# Fitting an antibody to ribosome-binding factor A

The target, bacterial ribosome-binding factor A: MHVKRADRVGVLVQREISDLLLTKIKDPRLDLVTITQVRISDNLQSARIYFCAAGGDERKESVLAGFHSAVGYLKRELGCRLELRNVPELKFIYDESFDRAAALNEVFETMHNETN

The starting binder, an antibody Fv: VH: EVQLVESGGGLVQPGGSLRLSCAASGFIFEIYYMNWVRQAPGKGLEWVGEIKTKVDGYTTHYAESVKGRFTISRDDSKNSLYLQMNSLKTEDTAVYYCARSLPSIFVNLFPGLNELPWGQGTTVTVSS VL: DIVMTQTPLSLSVTPGQPASISCKSSQSLVDSDGFTYLNWVLQKPGQSPQRLIYEVSNRASGVPDRFSGSGSGTDFTLKISRVEAEDVGVYYCMQDLKGLTFGQGTKLEIK

Backbone model:
């Protein structure tokens, strides 16, 4: 079965960052942040780290500030835990798919209330 | 609301010095790269230089036309950006703007936001 | 330094007609993250510059849909489908991959 090395590393990075957020990082700006997906480039030079968090758009900048403060620590821990010679550059991306699902659910709830 | 307010411009003789300031509000200043951009009378926009964040070691980069003469610094506790200009030349005459830019660890996927707000600028005139 | 080259440098357009501005960068504006760091900026007469387009083709808030951007790598185009009097000004392509460097500007005037 062919599985790209980048895909395998992506799964491991997601697991390790999620664990670090849960067990090691105490920054309250990163509370209740979920890593939803990690995509690693084929040459392993960059990692797109998708996340979501409750609190809407105002929370987004605060969470990014938390990641900005933590990025050096996260890179060092990933290097150690995954025994990587070159840790990819971490790129943090807000996962808007969660927001779109919430917005659709609100429309359904409005339709439900109006029909009842 | 994001605001950038430049100040410190004025009239100065060639060879003189001047220090510009930029006051920022409405955003988390410390996580953005900050830039100076200038516009000479009747000319286009010219990038002057950038300063990165604390995580990046506050590294600076300058346009060739100002290297060795201009120094960019920032004070994250005061939400302020500075441009120290030394050995000024007549070709440094311009309106100077400050501008923020998104650091490389933040992907530019915040839709609908203007990521590069511009103030009114501050005018520097270098003439004898 | 990344050099940005615009053509034309001046454009005179009859109201209601389309306009197109080309921009070429000296280096690819695609970063390792797969995104392209190309912007279009408008400076209207007597005003500070404002961003019209970011990441090649995304309109900034409040920008009419008659403005569109396209391109990839090193070659980019801004199109105005129907020029209006309020569109007068100087248009710049700008890269924000390494610093903030600008093209020479294209002055748009109404015939």
């Amino acid at each position: 079965m062919h599985v790209k090395r980048a895909d395998r590393v992506g799964v491991l990075v997601q697991r390790e960052i999620s664990d670090l957020l849960l067990t090691k990082i105490k920054d309250p700006r990163l509370d209740l942040v979920t890593i939803t997906q990690v995509r690693i480039s084929d040459n392993l030079q960059s990692a797109r780290i998708y996340f979501c968090a409750a609190g809407g758009d105002e929370r987004k900048e605060s969470v990014l500030a938390g990641f900005h403060s933590a990025v050096g620590y996260l890179k060092r821990e990933l290097g150690c835990r995954l025994e990587l010679r070159n840790v990819p550059e971490l790129k943090f991306i807000y996962d808007e798919s969660f927001d779109r699902a919430a917005a659709l659910n609100e429309v359904f709830e409005t339709m439900h209330n109006e029909t009842n | 609301e994001v605001q950038l307010v430049e100040s410190g411009g004025g009239l100065v003789q060639p060879g003189g010095s001047l220090r510009l300031s930029c006051a920022a509000s409405g955003f988390i200043f410390e996580i953005y790269y900050m830039n100076w951009v200038r516009q000479a009378p009747g000319k286009g926009l010219e990038w002057v230089g950038e300063i990165k964040t604390k995580v990046d070691g506050y590294t600076t980069h300058y346009a060739e036309s100002v290297k060795g003469r201009f120094t960019i610094s920032r004070d994250d506790s005061k939400n302020s950006l500075y441009l120290q200009m030394n050995s000024l030349k007549t070709e440094d005459t311009a309106v100077y703007y400050c501008a923020r830019s998104l650091p490389s660890i933040f992907v530019n996927l915040f839709p609908g936001l203007n990521e590069l707000p511009w103030g009114q600028g501050t005018t520097v005139t270098v003439s004898s | 330094d990344i050099v940005m080259t615009q053509t034309p440098l001046s454009l005179s357009v009859t109201p209601g007609q389309p306009a197109s501005i080309s921009c070429k960068s000296s280096q690819s504006l695609v970063d390792s993250d797969g995104f392209t760091y190309l912007n279009w900026v408008l400076q209207k007469p007597g005003q500070s510059p404002q961003r019209l387009i970011y990441e090649v083709s995304n309109r900034a808030s409040g920008v009419p849909d008659r403005f569109s951007g396209s391109g990839s790598g090193t070659d980019f185009t801004l199109k105005i489908s129907r020029v209006e009097a309020e569109d007068v000004g100087v248009y710049y392509c700008m890269q924000d991959l390494k610093g903030l460097t600008f093209g020479q500007g294209t002055k748009l005037e109404i015939k």

The site combined a helical surface, including E61, L64 and H68, with a strand running from L90 to Y94. The antibody's CDR-H1 and CDR-H2 loops met the helical surface, CDR-H3 reached across to the strand, and CDR-L1 lay beside S46, R48 and K91.

Binder residues are labelled heavy or light and numbered sequentially along each chain, while unlabelled residues belong to the target. None of these antibodies was made or tested, so every structure and binding outcome here is a prediction.

## CDR-L1 at the strands

The first variant carried light S32Q and, judged against the start, had better predicted binding. The serine had made a backbone hydrogen bond with S46, whereas the longer glutamine bonded to Q45. Elsewhere, heavy V107 gained a backbone bond with F92, heavy I31 settled against L64 and heavy Y32 against E61, though light D33 lost its packing against K91. The benefit may have come from this wider adjustment. This variant became the working design, the base for further swaps.

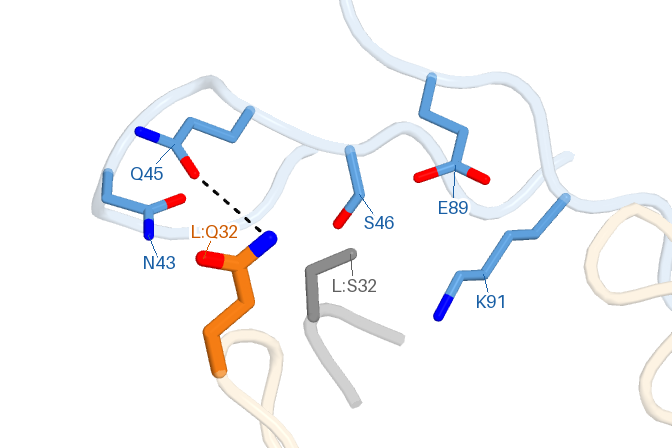
Light S32Q near Q45 and S46, with the old side chain in gray, the new one in orange and target residues in blue. Here and below, any dashes link polar atoms that lie close in one sampled model; the description keeps to bonds found in a majority of the models.

With light F35D, predicted binding got far worse. The phenylalanine had rested against R48 and I93, and without it the antibody could not be placed reliably on the target. An acid might seem a natural partner for arginine, but the ring's broad nonpolar surface probably mattered more.

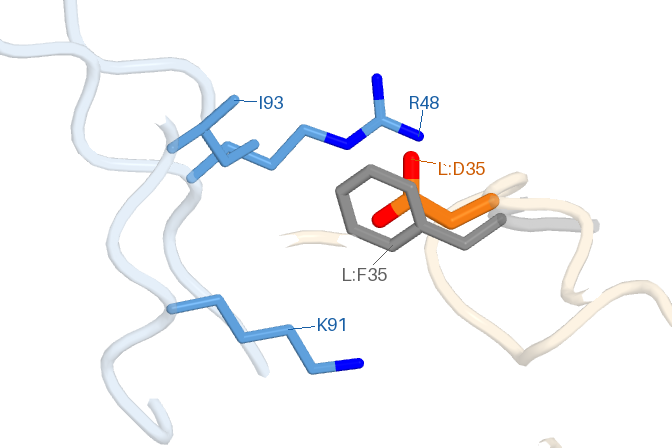
Light F35D near R48, K91 and I93, with the variant laid onto the working design's pose.

## The heavy loops around H68

Under heavy I31L, the modelled interaction was strongly disfavoured. The isoleucine had touched L64, A65 and H68, while the leucine variant found no convincing binding position. The two side chains differ only in where they branch, and the contacts did not explain so large a drop.

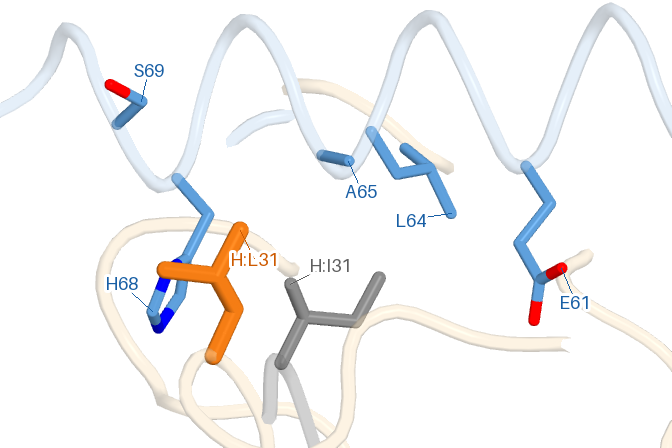
Heavy I31L near L64, A65 and H68, overlaid on the working design's pose.

The double swap heavy I105L/L109P boosted predicted affinity. Heavy L105 kept the isoleucine's contacts with H68 and V71 and its backbone bond with F92, and also nestled against F92. Heavy L109 had only grazed E96, and the proline made no lasting contact. Closer packing or a loop stiffened by proline could each have helped. Both swaps joined the working design.

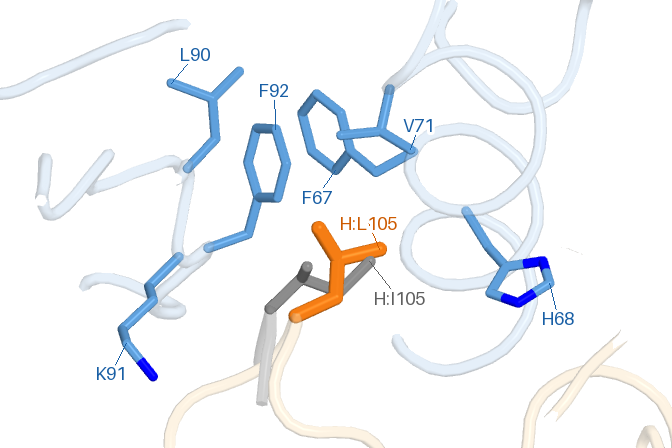
Heavy I105L among H68, V71 and F92.

When the binder took on heavy F27K/I31G/L105F and light Q32R, its complex was predicted to form far less readily. No dependable arrangement emerged. Glycine removed the side chain that had met L64, A65 and H68, and phenylalanine added bulk where heavy L105 had fitted against H68, V71 and F92. The other swaps put positive charges at the fringe, where heavy F27 had brushed E61 and light Q32 had skimmed S41, Q45 and S46. No single swap could be blamed.

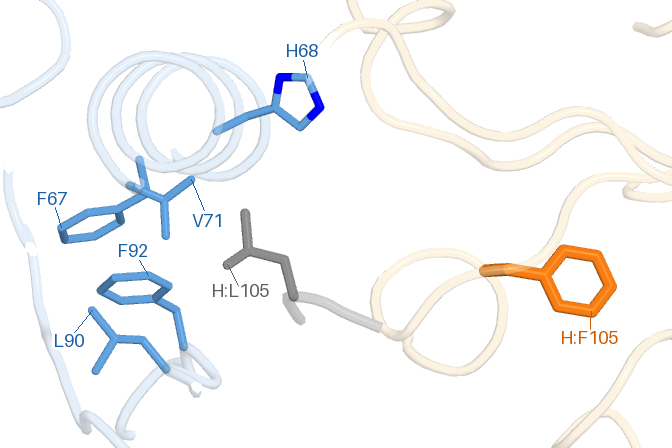
Heavy L105F near H68, V71 and F92, superimposed on the working design's pose.

The variant carrying heavy S104K/L105Y underperformed the working design in predicted binding. Both positions kept their backbone bonds, to K91 and F92 respectively. The tyrosine stayed against H68 and hydrogen-bonded to it, but gave up the leucine's packing with V71 and F92, and light D33 stopped resting against R48. The new bond may have been poor compensation for nonpolar contact, and a lysine near K91 may have added charge repulsion.

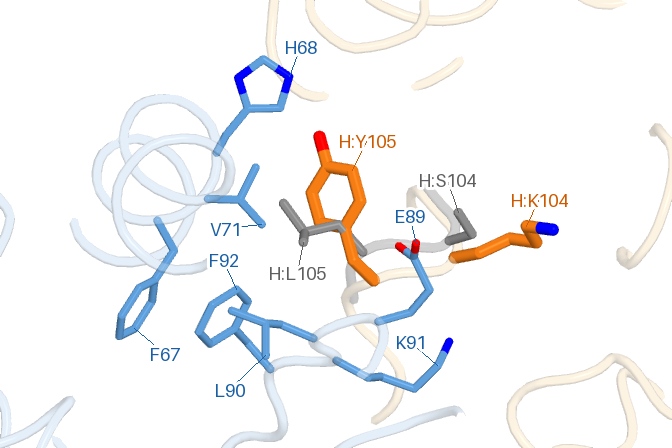
Heavy S104K/L105Y beside H68, V71, K91 and F92.

Heavy I31L was then tried on the updated working design, and again it diminished predicted binding, though less severely. This time the leucine reached the same L64, A65 and H68 as the isoleucine. Heavy F110 gained contact with F51, but packing was lost between heavy I28 and A65 and between light D33 and R48. The cost seemed to lie in how the surrounding residues adjusted.

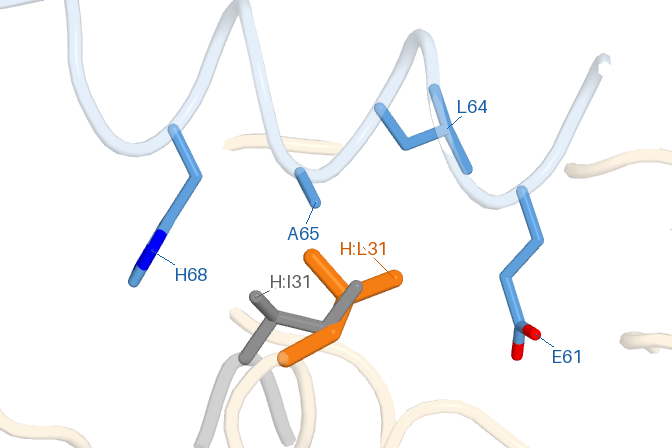
Heavy I31L beside E61, L64, A65 and H68.

## Both chains across helix and strand

When it came to heavy L105I with light Y37R, computed binding got worse. The isoleucine held on to H68, V71 and the backbone bond with F92, but no longer pressed against F92. Light Y37 had made glancing contact with K91, while the arginine found no steady partner, and the salt bridge from light D31 to K91 disappeared. A new positive charge may have disturbed that pairing, though the two swaps were not separated.

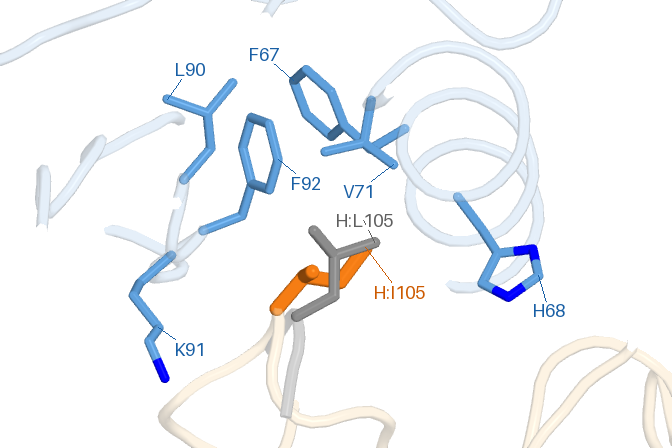
Heavy L105I near H68, V71, K91 and F92.

Under heavy V55D with light F35V, the predicted interaction was heavily disfavoured. Heavy V55 had touched H68 and V71, but the aspartate kept only H68. Light F35 had leaned on I93, while the smaller valine merely brushed R48. Both swaps removed nonpolar surface, which probably outweighed a new contact between heavy F110 and F51 and a new hydrogen bond from light D33 to S46.

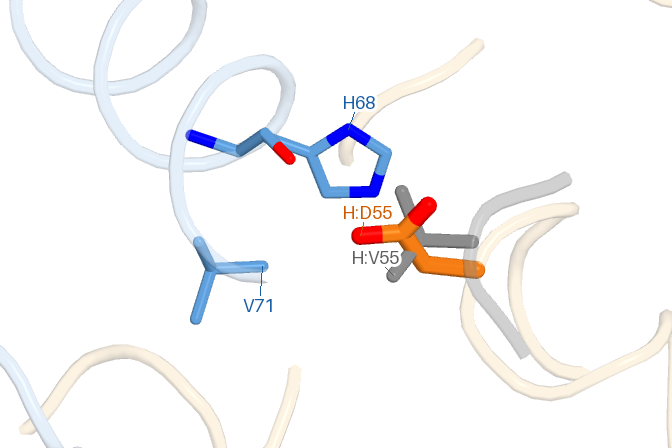
Heavy V55D beside H68 and V71.

The combination of heavy I31L/L105I/F110P and light N58K raised predicted affinity. Each new heavy residue kept its predecessor's partners: heavy L31 met L64, A65 and H68, heavy I105 met H68, V71 and F92, and heavy P110 met K60, L64 and Y94. Light position 58 had no stable target contact before or after.

The differences appeared nearby. Heavy D56 replaced heavy T53 as a hydrogen-bond partner of H68, heavy L102 reached L64, heavy I28 traded A65 for S62, and heavy V107 let go of I93. Proline restricts the backbone and may have reseated CDR-H3, but no swap could be credited alone. Heavy I31L had hurt twice by itself, so its effect either depended on its neighbours or was outweighed here. All four swaps entered the working design.

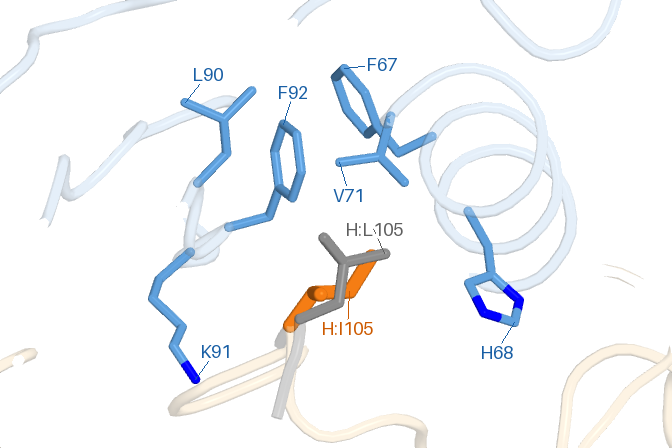
Heavy L105I among F67, H68, V71 and F92.

## The heavy loops along K60, E61 and L64

With heavy F106I/P111Y, the complex was expected to form less readily. The ring of heavy F106 had spanned L64, F67, H68 and F92, whereas isoleucine reached only L64. Heavy P111 had rested on E96, and the tyrosine made no consistent contact. Heavy I28 regained A65, but heavy D56 lost its bond to H68, heavy L102 left L64, and heavy N108 lost its backbone bond with Y94. Together the swaps appeared to loosen the fit to both helix and strand.

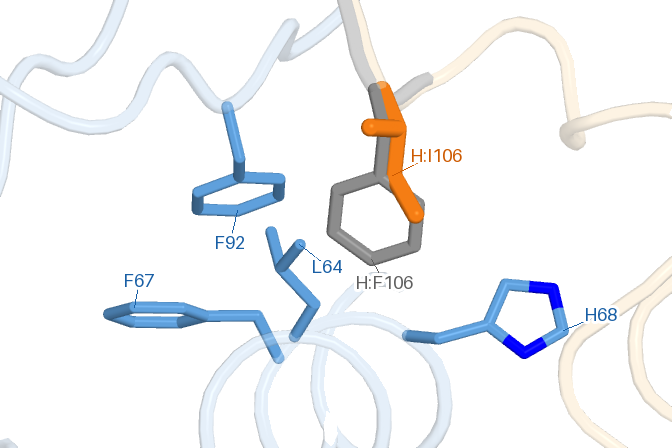
Heavy F106I among L64, F67, H68 and F92.

The binder carrying heavy F27N fell far short of the working design in predicted binding. Its placement on the target became uncertain, although the phenylalanine had only grazed E61. An aromatic residue here often supports the fold of CDR-H1, so the small, polar asparagine may have undermined the loop from within.

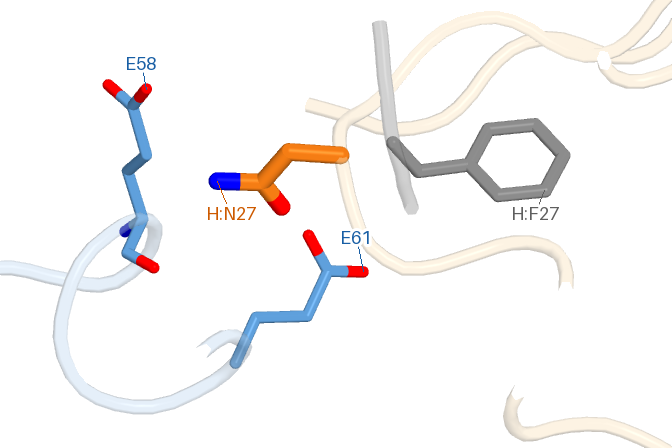
Heavy F27N near E58 and E61, laid onto the working design's pose.

Compared with the working design, heavy L113A greatly diminished modelled binding. The leucine had lain across K60, E61 and L64, while alanine scarcely reached L64, and the salt bridge between light D31 and K91 was also lost. Even charged residues such as K60 and E61 have nonpolar stems, and alanine was probably too short to cover them.

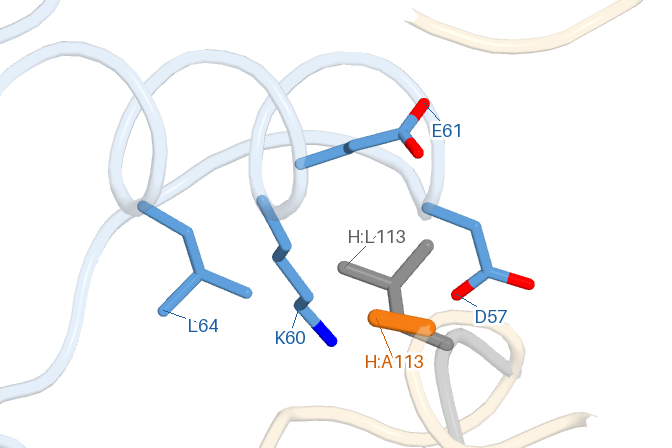
Heavy L113A beside K60, E61 and L64.

For heavy V55A/P110N, predicted binding got much worse. Heavy V55 had touched H68, and heavy P110 had sat against K60, L64 and Y94. The variant gave no trustworthy complex from which to read new contacts. Trimming the valine, or replacing a rigid ring with a flexible polar residue, could each have contributed.

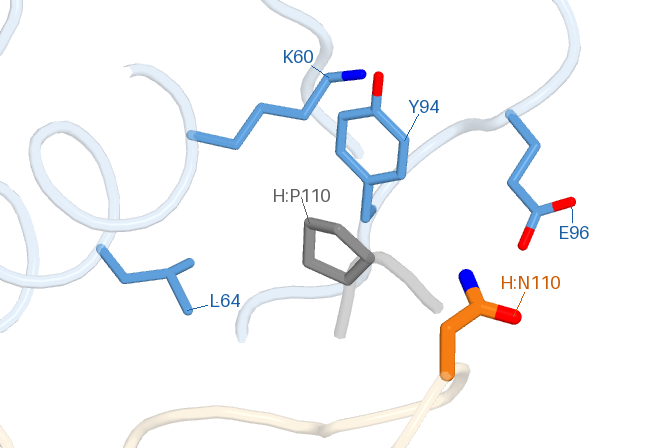
Heavy P110N near K60, L64 and Y94, overlaid on the working design's pose.

Under heavy I28Y/Y32N, the computed interaction was sharply disfavoured. Both original residues had lain against E61 and hydrogen-bonded with it, heavy I28 through a backbone bond, and heavy I28 had also touched S62. The variant could not be positioned with confidence. Enlarging one side chain while shortening the other plausibly spoiled the fit around E61.

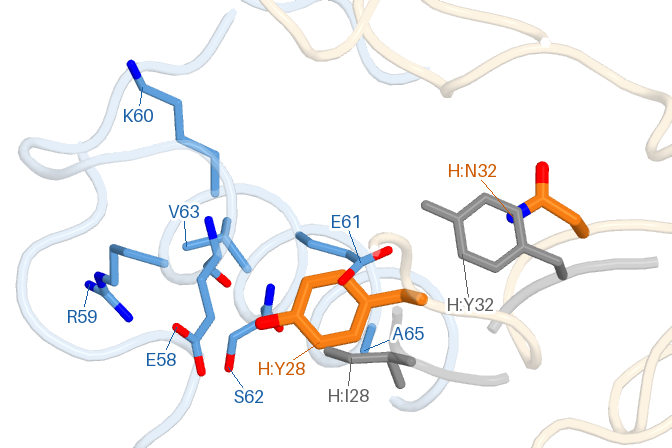
Heavy I28Y/Y32N near E61, S62 and A65, superimposed on the working design's pose.

## The whole interface

The best design carried heavy I31L/L109P/F110P and light S32Q/N58K, with heavy position 105 back at its original isoleucine. Its predicted binding was far better than the start's, and its interface was modelled with confidence.

Its sequence: VH: EVQLVESGGGLVQPGGSLRLSCAASGFIFELYYMNWVRQAPGKGLEWVGEIKTKVDGYTTHYAESVKGRFTISRDDSKNSLYLQMNSLKTEDTAVYYCARSLPSIFVNPPPGLNELPWGQGTTVTVSS VL: DIVMTQTPLSLSVTPGQPASISCKSSQSLVDQDGFTYLNWVLQKPGQSPQRLIYEVSKRASGVPDRFSGSGSGTDFTLKISRVEAEDVGVYYCMQDLKGLTFGQGTKLEIK

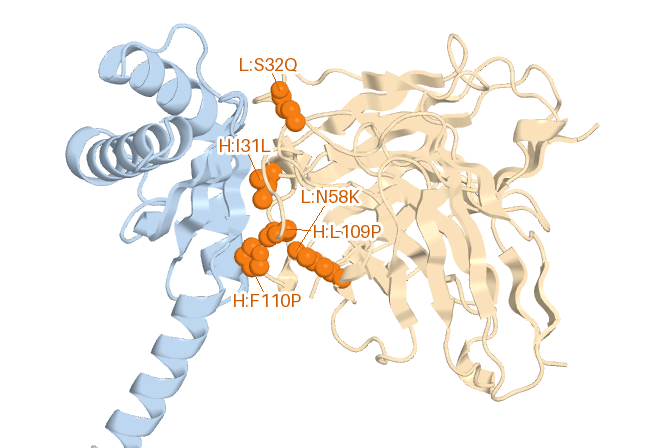
The final complex, with the target in pale blue, the binder in pale orange and side chains that differ from the start as orange spheres.

The predictions favoured a largely nonpolar CDR-H3 that bridged helix and strand, with backbone bonds to K91, F92 and Y94. That meant isoleucine or leucine at heavy 105, phenylalanine at heavy 106 and leucine at heavy 113. Prolines at heavy 109 and 110 belonged to improved variants, though neither was tried alone.

Around that core, the models preferred heavy I28 and Y32 at E61, heavy F27 beside them, and heavy V55 against H68. Heavy 31 suited a branched nonpolar residue, with leucine coming out ahead only alongside other swaps. On the light chain, the favoured arrangement paired acidic light D31 and D33 with K91, laid aromatic light F35 over R48 and I93, and had glutamine at light 32.

The predictions argued against shrinking the nonpolar contact residues or making them polar. With less certainty, because those swaps came in groups, they also argued against aromatic bulk at heavy 105 and added positive charge near K91.